A loop arginine, next to a glutamate flanked by both antibody chains, marked the binding site on the target, a bacterial NIPSNAP domain-containing protein. No experiment stands behind the structures or binding outcomes; all are predictions.

Target: MAFYELRKYKIRRGKMNDWLKLMEGEIIPFQVSRGMVITASFRGENDDSVYIWMRRFNSEKERERLYKAVYEHPQWVNEIAPRVGKLIHREKIEVQRVIPTKKSTTQ

Starting antibody Fv: VH: QVQLVQSGAEVKKPGASVKVSCKASGYNINFVFVNWMRQAPGQGLEWMGWILVEDDKTTYADKFQGRVTFTLDTSISTAYMELSRLRSDDTAVYYCARFLDYEYRFIIKPIWGQGTLVTVSS VL: DVVMTQSPLSLPVTLGQPASISCRSSQSLNGFNANNNLHWYLQKPGQSPQLLIYEASNRASGVPDRFSGSGSGTDFTLKISRVEAEDVGVYYCMQVHKTKITFGQGTKLEIK

This is the structural model for those sequences.
Amino acid sequence: MAFYELRKYKIRRGKMNDWLKLMEGEIIPFQVSRGMVITASFRGENDDSVYIWMRRFNSEKERERLYKAVYEHPQWVNEIAPRVGKLIHREKIEVQRVIPTKKSTTQ
Amino acid sequence: QVQLVQSGAEVKKPGASVKVSCKASGYNINFVFVNWMRQAPGQGLEWMGWILVEDDKTTYADKFQGRVTFTLDTSISTAYMELSRLRSDDTAVYYCARFLDYEYRFIIKPIWGQGTLVTVSS
Amino acid sequence: DVVMTQSPLSLPVTLGQPASISCRSSQSLNGFNANNNLHWYLQKPGQSPQLLIYEASNRASGVPDRFSGSGSGTDFTLKISRVEAEDVGVYYCMQVHKTKITFGQGTKLEIK
Repeated sequence: MAFYELRKYKIRRGKMNDWLKLMEGEIIPFQVSRGMVITASFRGENDDSVYIWMRRFNSEKERERLYKAVYEHPQWVNEIAPRVGKLIHREKIEVQRVIPTKKSTTQ
Repeated sequence: QVQLVQSGAEVKKPGASVKVSCKASGYNINFVFVNWMRQAPGQGLEWMGWILVEDDKTTYADKFQGRVTFTLDTSISTAYMELSRLRSDDTAVYYCARFLDYEYRFIIKPIWGQGTLVTVSS
Repeated sequence: DVVMTQSPLSLPVTLGQPASISCRSSQSLNGFNANNNLHWYLQKPGQSPQLLIYEASNRASGVPDRFSGSGSGTDFTLKISRVEAEDVGVYYCMQVHKTKITFGQGTKLEIK
């Protein structure tokens, strides 16, 4: 059954523009190139520390496979991950799994 | 292959300190949480806290706050746990482990060190 | 702080029979999917803990399908459909909440 990860990040003070440059210029294209489906990307309207994004998975097995393809890849481990840590508070990441309701416009 | 290799067993007297090392191989320790646990003889597992090197951040379980310090030497990919003012009830096997990925998700292949026995006796 | 309570603490079982272990948290992990925060470990005699079930219901690689996990919110269950001799050891539930970790007291499974 398909499900989504609703992900909320806390961005370090003064780093939102740098984060969006990394996220949109490199992270999202890299994850999409490995087969991930990224369905939403938002910043806080009046809170420069808030970034929210969503990914869709068809099954837990697919999520495990895609996580391995992305997060064990040398490009992620050696190049991207070090830069992420300078821009976000990893210990404040929040993730919630959700499924679409019957009449959701997102399925 | 990713491994966590811990320092050898130690015997200490009450009031002393102990420093246990945890050396990572097969990946860069700077990009993960390193968790510390202990297990007294015949007892359950107890979480002591973690270190996240990128932020110079640590979190200690309330029970150990003020007695434990976590540090990291990135040049040799080694994490350290130091416990001070040792008491006899600190006798335990101490473990380091990696549970969380870069995305703050539980990883599907957690990695535990082999354990380090610390004995505190007069 | 979250307290994880396991029952039973001692579980003698006959070979080939089912076994069930429950784990209850003192607080609901609502607001986030609680299943993503609850895991089961087996510590065999003389060994480091090994992962059995992650995120409440997913078997770790190499874990036989006789092991299953279920539950949500505050109540979680590990089941073994047919206990084998190799299943002896202490079972722990482990909860992760905002990077903090809490273990249950452990359930010692023995063959009677």

Binder residues carry H: (heavy chain) or L: (light chain), numbered sequentially along each chain; target residues have no prefix. Each trial modified the reference, the best design so far.

## Trial 1

The trial put tryptophan in place of H:Glu54, isoleucine in place of H:Asp101 and threonine in place of L:Asn36. H:Glu54 in CDR-H2 had formed a salt bridge with Arg90, H:Asp101 had no stable contact, and L:Asn36 had grazed Arg97.

The predicted effect on binding was a large impairment. No reliable pose emerged; losing the salt bridge was one possible cause.

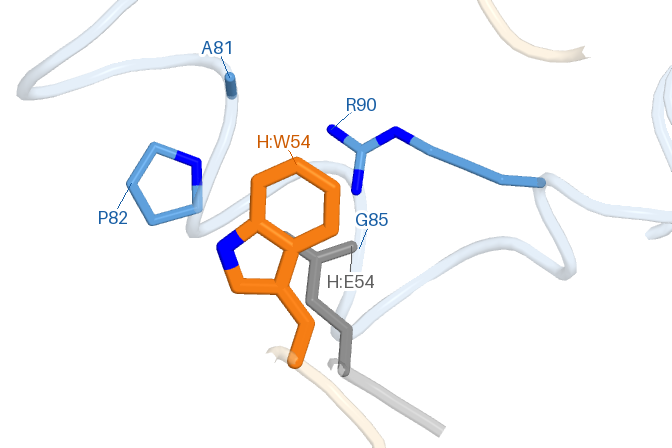
Tryptophan (orange) in place of H:Glu54 (gray), with target residues Ala81, Pro82, Gly85 and Arg90 (blue). Throughout, dashed lines are the polar contacts of just the one model drawn; a bond that most other predictions lack is treated as absent in the text.

## Trial 2

Glycine in place of L:Ala34 altered a CDR-L1 residue without lasting target contact.

The modelled hold was looser than the reference's. H:Glu103 gained packing against Trp76, while H:Tyr104 lost Ile93. Glycine, itself making no contact, may have made the loop too flexible.

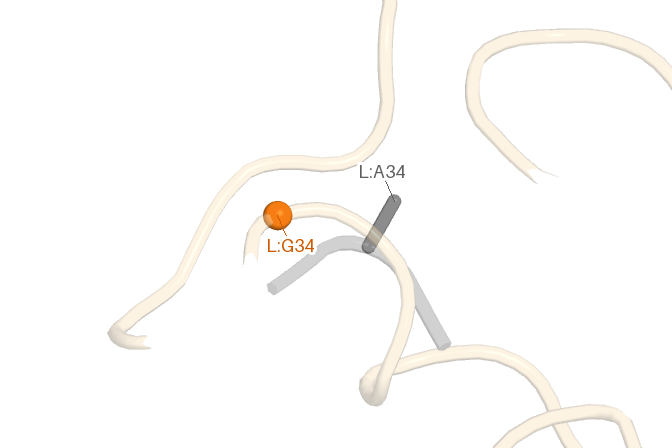
Glycine in place of L:Ala34, with the old binder overlaid on the new pose.

## Trial 3

Lysine in place of H:Phe33 came with histidine in place of H:Trp50 and leucine in place of H:Glu54. Both original aromatics had rested against Glu91, and the glutamate had paired with Arg90.

The set was predicted to reduce affinity sharply. The binder could not be placed confidently, perhaps because packing and charge pairing on this target loop were disturbed together.

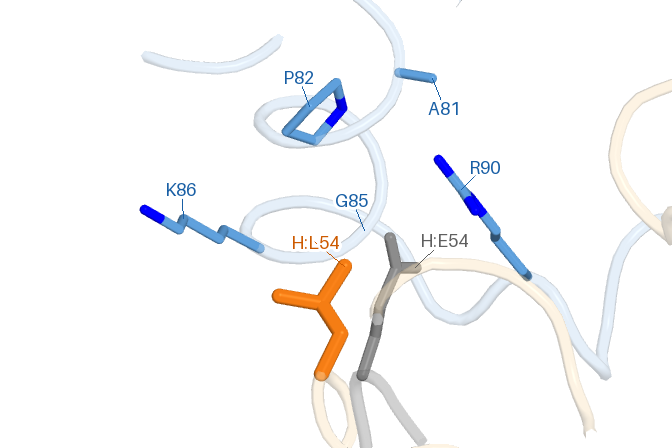
Leucine in place of H:Glu54, near Gly85, Lys86 and Arg90.

## Trial 4

Tryptophan in place of H:Phe33 enlarged a CDR-H1 ring that had lain against Glu91.

The computed result was an impairment. Tryptophan reached Arg90 as well as Glu91, so the contacts did not explain the decline.

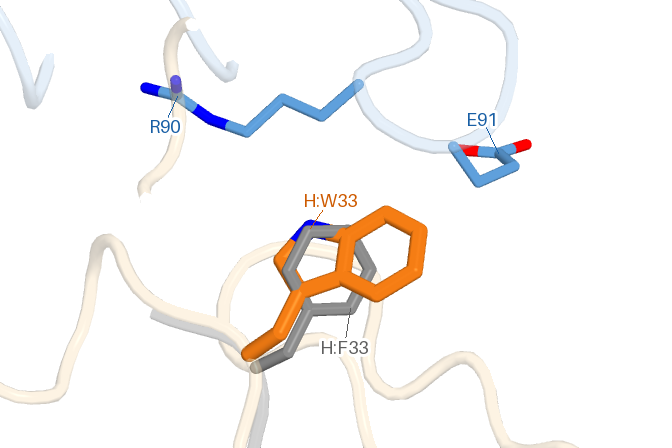
Tryptophan in place of H:Phe33, beside Arg90 and Glu91.

## Trial 5

This trial combined tyrosine in place of H:Ile29, tyrosine in place of H:Phe31 and glycine in place of H:Tyr104. H:Ile29 had lacked a steady partner, H:Phe31 had touched Ala81 and Pro82, and H:Tyr104 had met Ile93.

The predicted hold was tighter, and this design became the reference. H:Tyr29 packed against Pro82, H:Tyr31 disengaged, and H:Gly104 only brushed Ile93. H:Asn28 reached Val77, and H:Asn30 gained hydrogen bonds to Trp76 and the Tyr71 backbone, although L:Glu55 lost its salt bridge to Arg97. CDR-H1 may have settled better against the helical surface, but no single replacement could be credited.

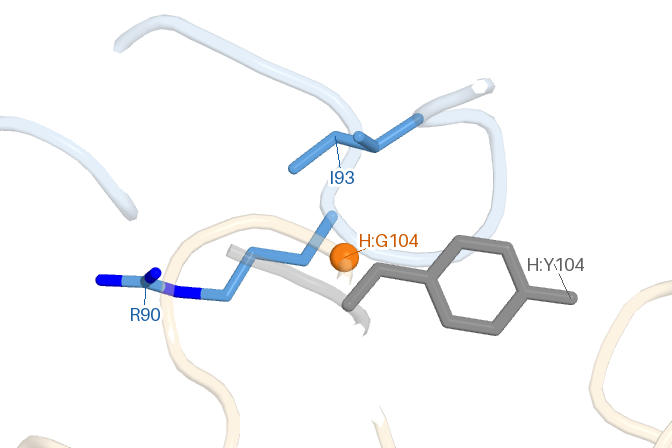
Glycine in place of H:Tyr104, near Arg90 and Ile93.

## Trial 6

Leucine in place of H:Glu54 was tested alone. The glutamate had lain against Gly85 and formed a salt bridge with Arg90.

Affinity was predicted to fall greatly. Leucine met Ala81 in a shifted pose, and CDR-H1 contacts with Tyr71, Val77 and Pro82 disappeared. H:Asp55 took over the Arg90 bridge, suggesting that the location of the negative charge mattered.

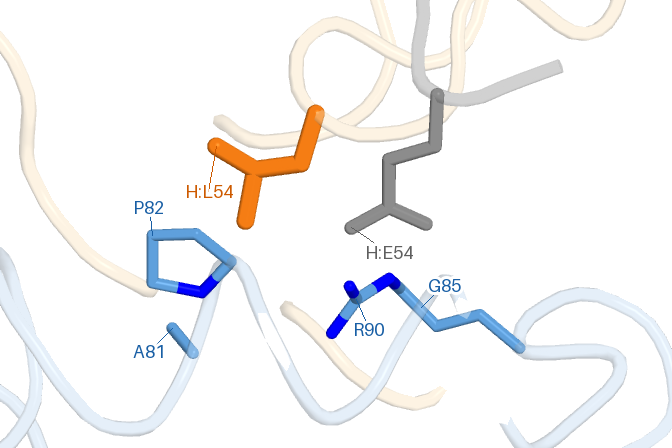
Leucine in place of H:Glu54, with Ala81, Pro82, Gly85 and Arg90.

## Trial 7

Tryptophan in place of L:Phe32 enlarged a CDR-L1 ring that had touched Glu94 and Gln96.

Modelling indicated improved binding, and the replacement joined the reference. Tryptophan covered Leu6, Lys8, Glu94, Val95 and Gln96 and hydrogen-bonded to Gln96, while L:Asn33 gained packing against Glu94. The indole's broader face and hydrogen-bond donor probably suited these strands.

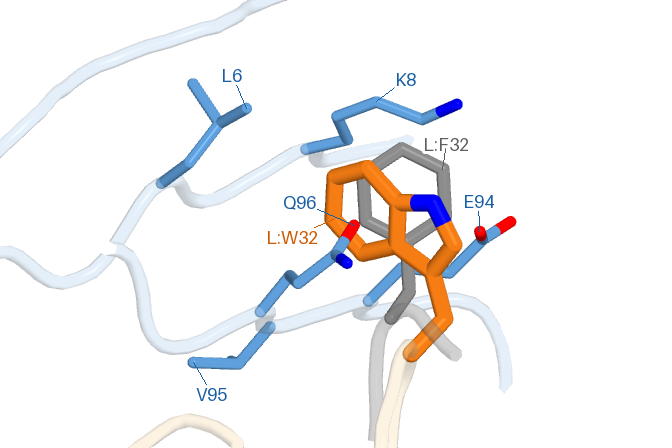
Tryptophan in place of L:Phe32, with Leu6, Lys8, Glu94, Val95 and Gln96.

## Trial 8

Isoleucine in place of H:Val34 lengthened a CDR-H1 side chain with no consistent target contact.

The computed hold was far looser. Isoleucine also stayed off the target, but H:Tyr29 lost Pro82 and H:Asn30 lost Tyr71, while H:Tyr102 gained Trp76 and Arg90. Extra bulk within the antibody may have displaced CDR-H1.

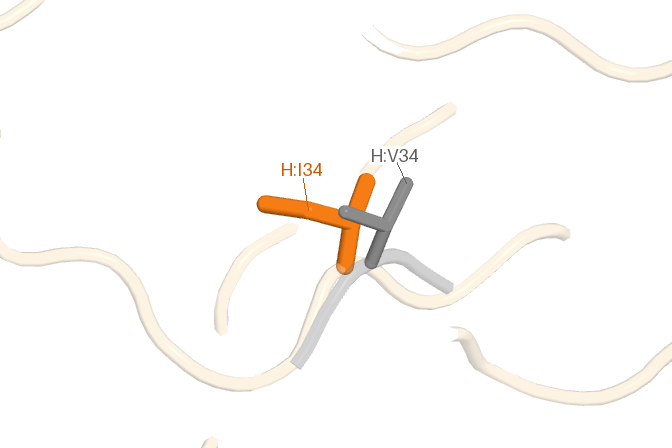
Isoleucine in place of H:Val34.

## Trial 9

Glycine in place of L:Ala34 returned with leucine in place of both L:Lys100 and L:Ile101 in CDR-L3. None of the originals had steadily engaged the target.

The combination was predicted to reduce affinity substantially. The new residues remained unengaged, and L:Asn35 lost its packing against Arg97, hinting at an indirect effect on loop shape.

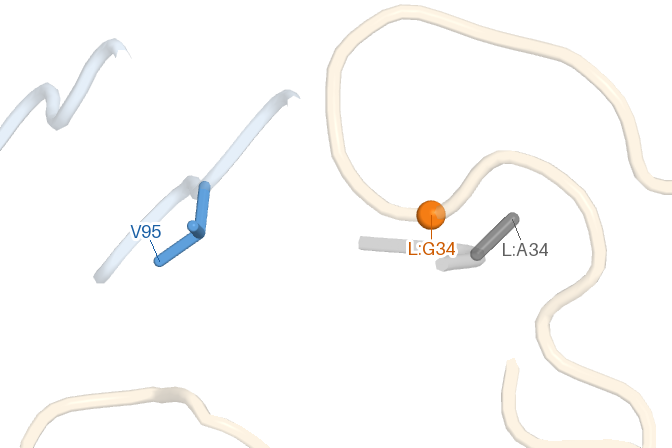
Glycine in place of L:Ala34, near Val95.

## Trial 10

Proline in place of H:Ile108 changed a CDR-H3 residue that had touched Glu64 initially but had no stable contact in the reference.

A large impairment of binding was predicted. The pose moved, with proline off the target: H:Arg105 paired with Glu60, while H:Tyr29 left Pro82 and H:Tyr102 left Tyr67. Proline's constrained backbone may have reshaped the loop.

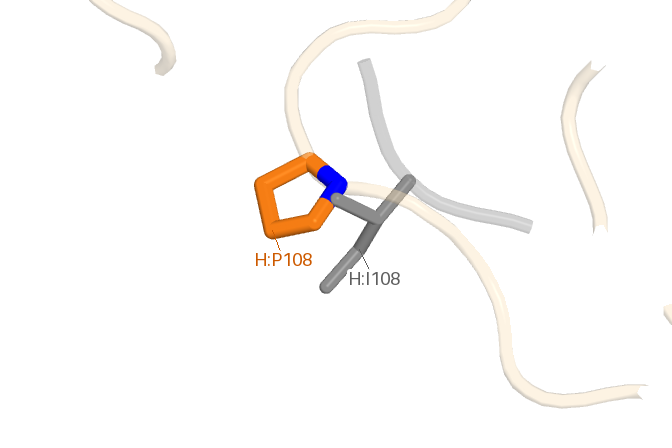
Proline in place of H:Ile108, with the old binder overlaid on the new pose.

## Trial 11

Leucine in place of L:Ile101, a residue without a regular target partner, was tested alone.

The modelled hold was looser. Leucine gained no partner, and the H:Glu103 bridge to Arg55 and L:Asn33 packing against Glu94 were lost. Different branching possibly altered support for the loops.

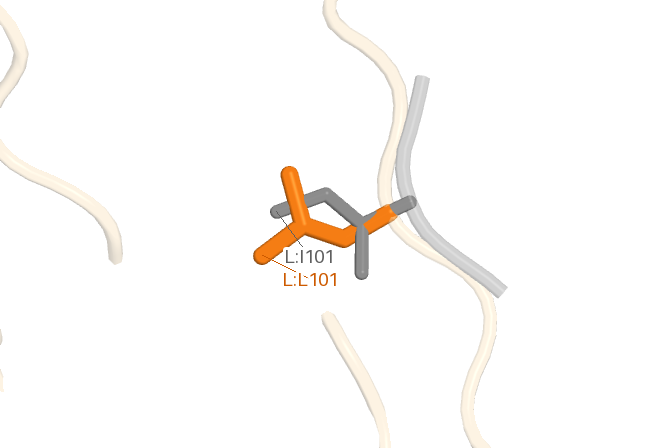
Leucine in place of L:Ile101.

## Trial 12

The trial put serine in place of H:Asn30, phenylalanine in place of H:Arg105 and isoleucine in place of L:Thr99. H:Asn30 had hydrogen-bonded to Tyr71 and Trp76, H:Arg105 had touched Tyr67 near the like-charged Arg63, and L:Thr99 had met Glu91.

Affinity was predicted to decrease. Serine only skimmed the helix, phenylalanine found no steady partner, and isoleucine retained Glu91. Losing the hydrogen bonds and the H:Glu103 bridge to Arg55 may have outweighed any relief of repulsion.

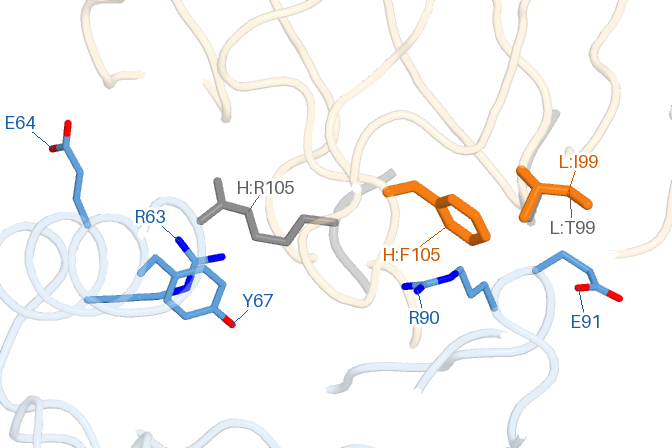
Phenylalanine in place of H:Arg105 and isoleucine in place of L:Thr99, with Arg63, Tyr67 and Glu91.

## Trial 13

Arginine in place of H:Lys57 accompanied methionine in place of H:Tyr102 and tyrosine in place of H:Glu103. H:Lys57 had paired with Glu91, and H:Tyr102 had contacted Tyr67, Tyr71 and Glu72. H:Glu103 had bridged to Arg55 and hydrogen-bonded to Tyr9 and Tyr71.

The prediction was severely impaired binding. Arginine kept the Glu91 bridge but lay near Arg12 and Lys92, and methionine retained only Tyr71. Tyrosine packed widely and bonded to Trp76 and Arg90, which may not have compensated for the glutamate's polar network.

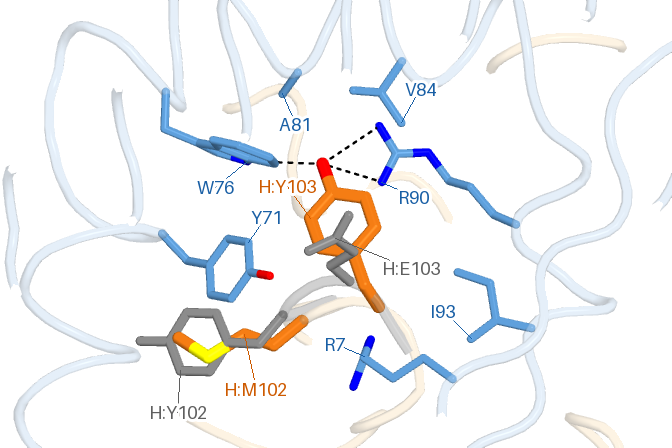
Tyrosine in place of H:Glu103 and methionine in place of H:Tyr102, with Tyr71, Trp76 and Arg90.

## Trial 14

Isoleucine in place of H:Tyr29 came with glycine in place of H:Asp56 and phenylalanine in place of L:Trp32. H:Tyr29 had touched Ala81 and Pro82, H:Asp56 had no firm contact, and L:Trp32 had covered the strands.

The predicted hold was much looser. Isoleucine met Val77, glycine made no contact, and phenylalanine merely grazed Glu94 through Gln96. This fitted a role for the larger aromatics, although the glycine may also have contributed.

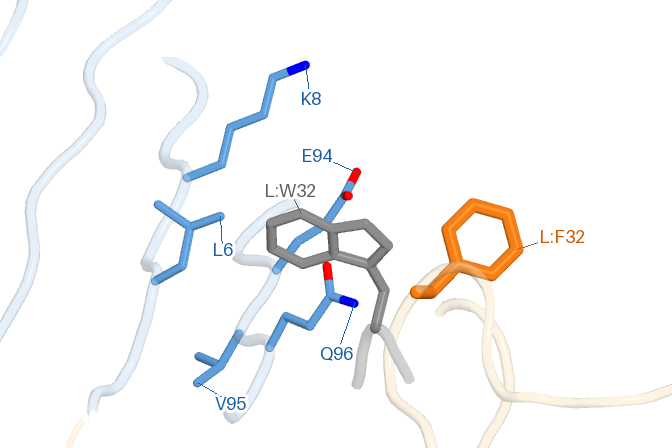
Phenylalanine in place of L:Trp32, with Leu6, Lys8, Glu94, Val95 and Gln96.

## Final design and target preferences

The best design, from trial 7, carried H:Tyr29, H:Tyr31, H:Gly104 and L:Trp32. Its predicted binding was far better than at the start, with moderate confidence in the interface.

Final sequence: VH: QVQLVQSGAEVKKPGASVKVSCKASGYNYNYVFVNWMRQAPGQGLEWMGWILVEDDKTTYADKFQGRVTFTLDTSISTAYMELSRLRSDDTAVYYCARFLDYEGRFIIKPIWGQGTLVTVSS VL: DVVMTQSPLSLPVTLGQPASISCRSSQSLNGWNANNNLHWYLQKPGQSPQLLIYEASNRASGVPDRFSGSGSGTDFTLKISRVEAEDVGVYYCMQVHKTKITFGQGTKLEIK

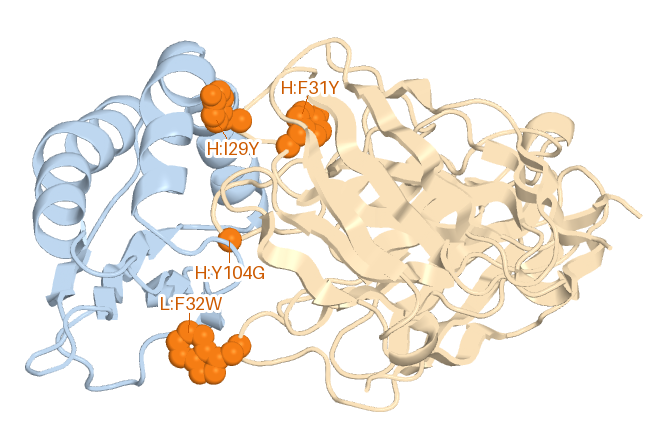
The final complex, with the target pale blue, the binder pale orange and side chains differing from the start as orange spheres.

The predictions favored acidic side chains facing the target's arginines, most clearly H:Glu54 at Arg90, alongside H:Asp101 at Arg90, H:Asp55 at Arg12 and H:Glu103 at Arg55. They favored tryptophan at L:32 over the strands, and phenylalanine rather than tryptophan at H:33, beside H:Trp50 and H:Lys57 around Glu91. On the helices, combined replacements suggested tyrosines at H:29 and H:102 and a hydrogen-bonding asparagine at H:30. The predictions disfavored hydrophobic residues at H:54, glycine at L:34, proline at H:108, and even conservative replacements at H:34 and L:101, which lay off the contact surface.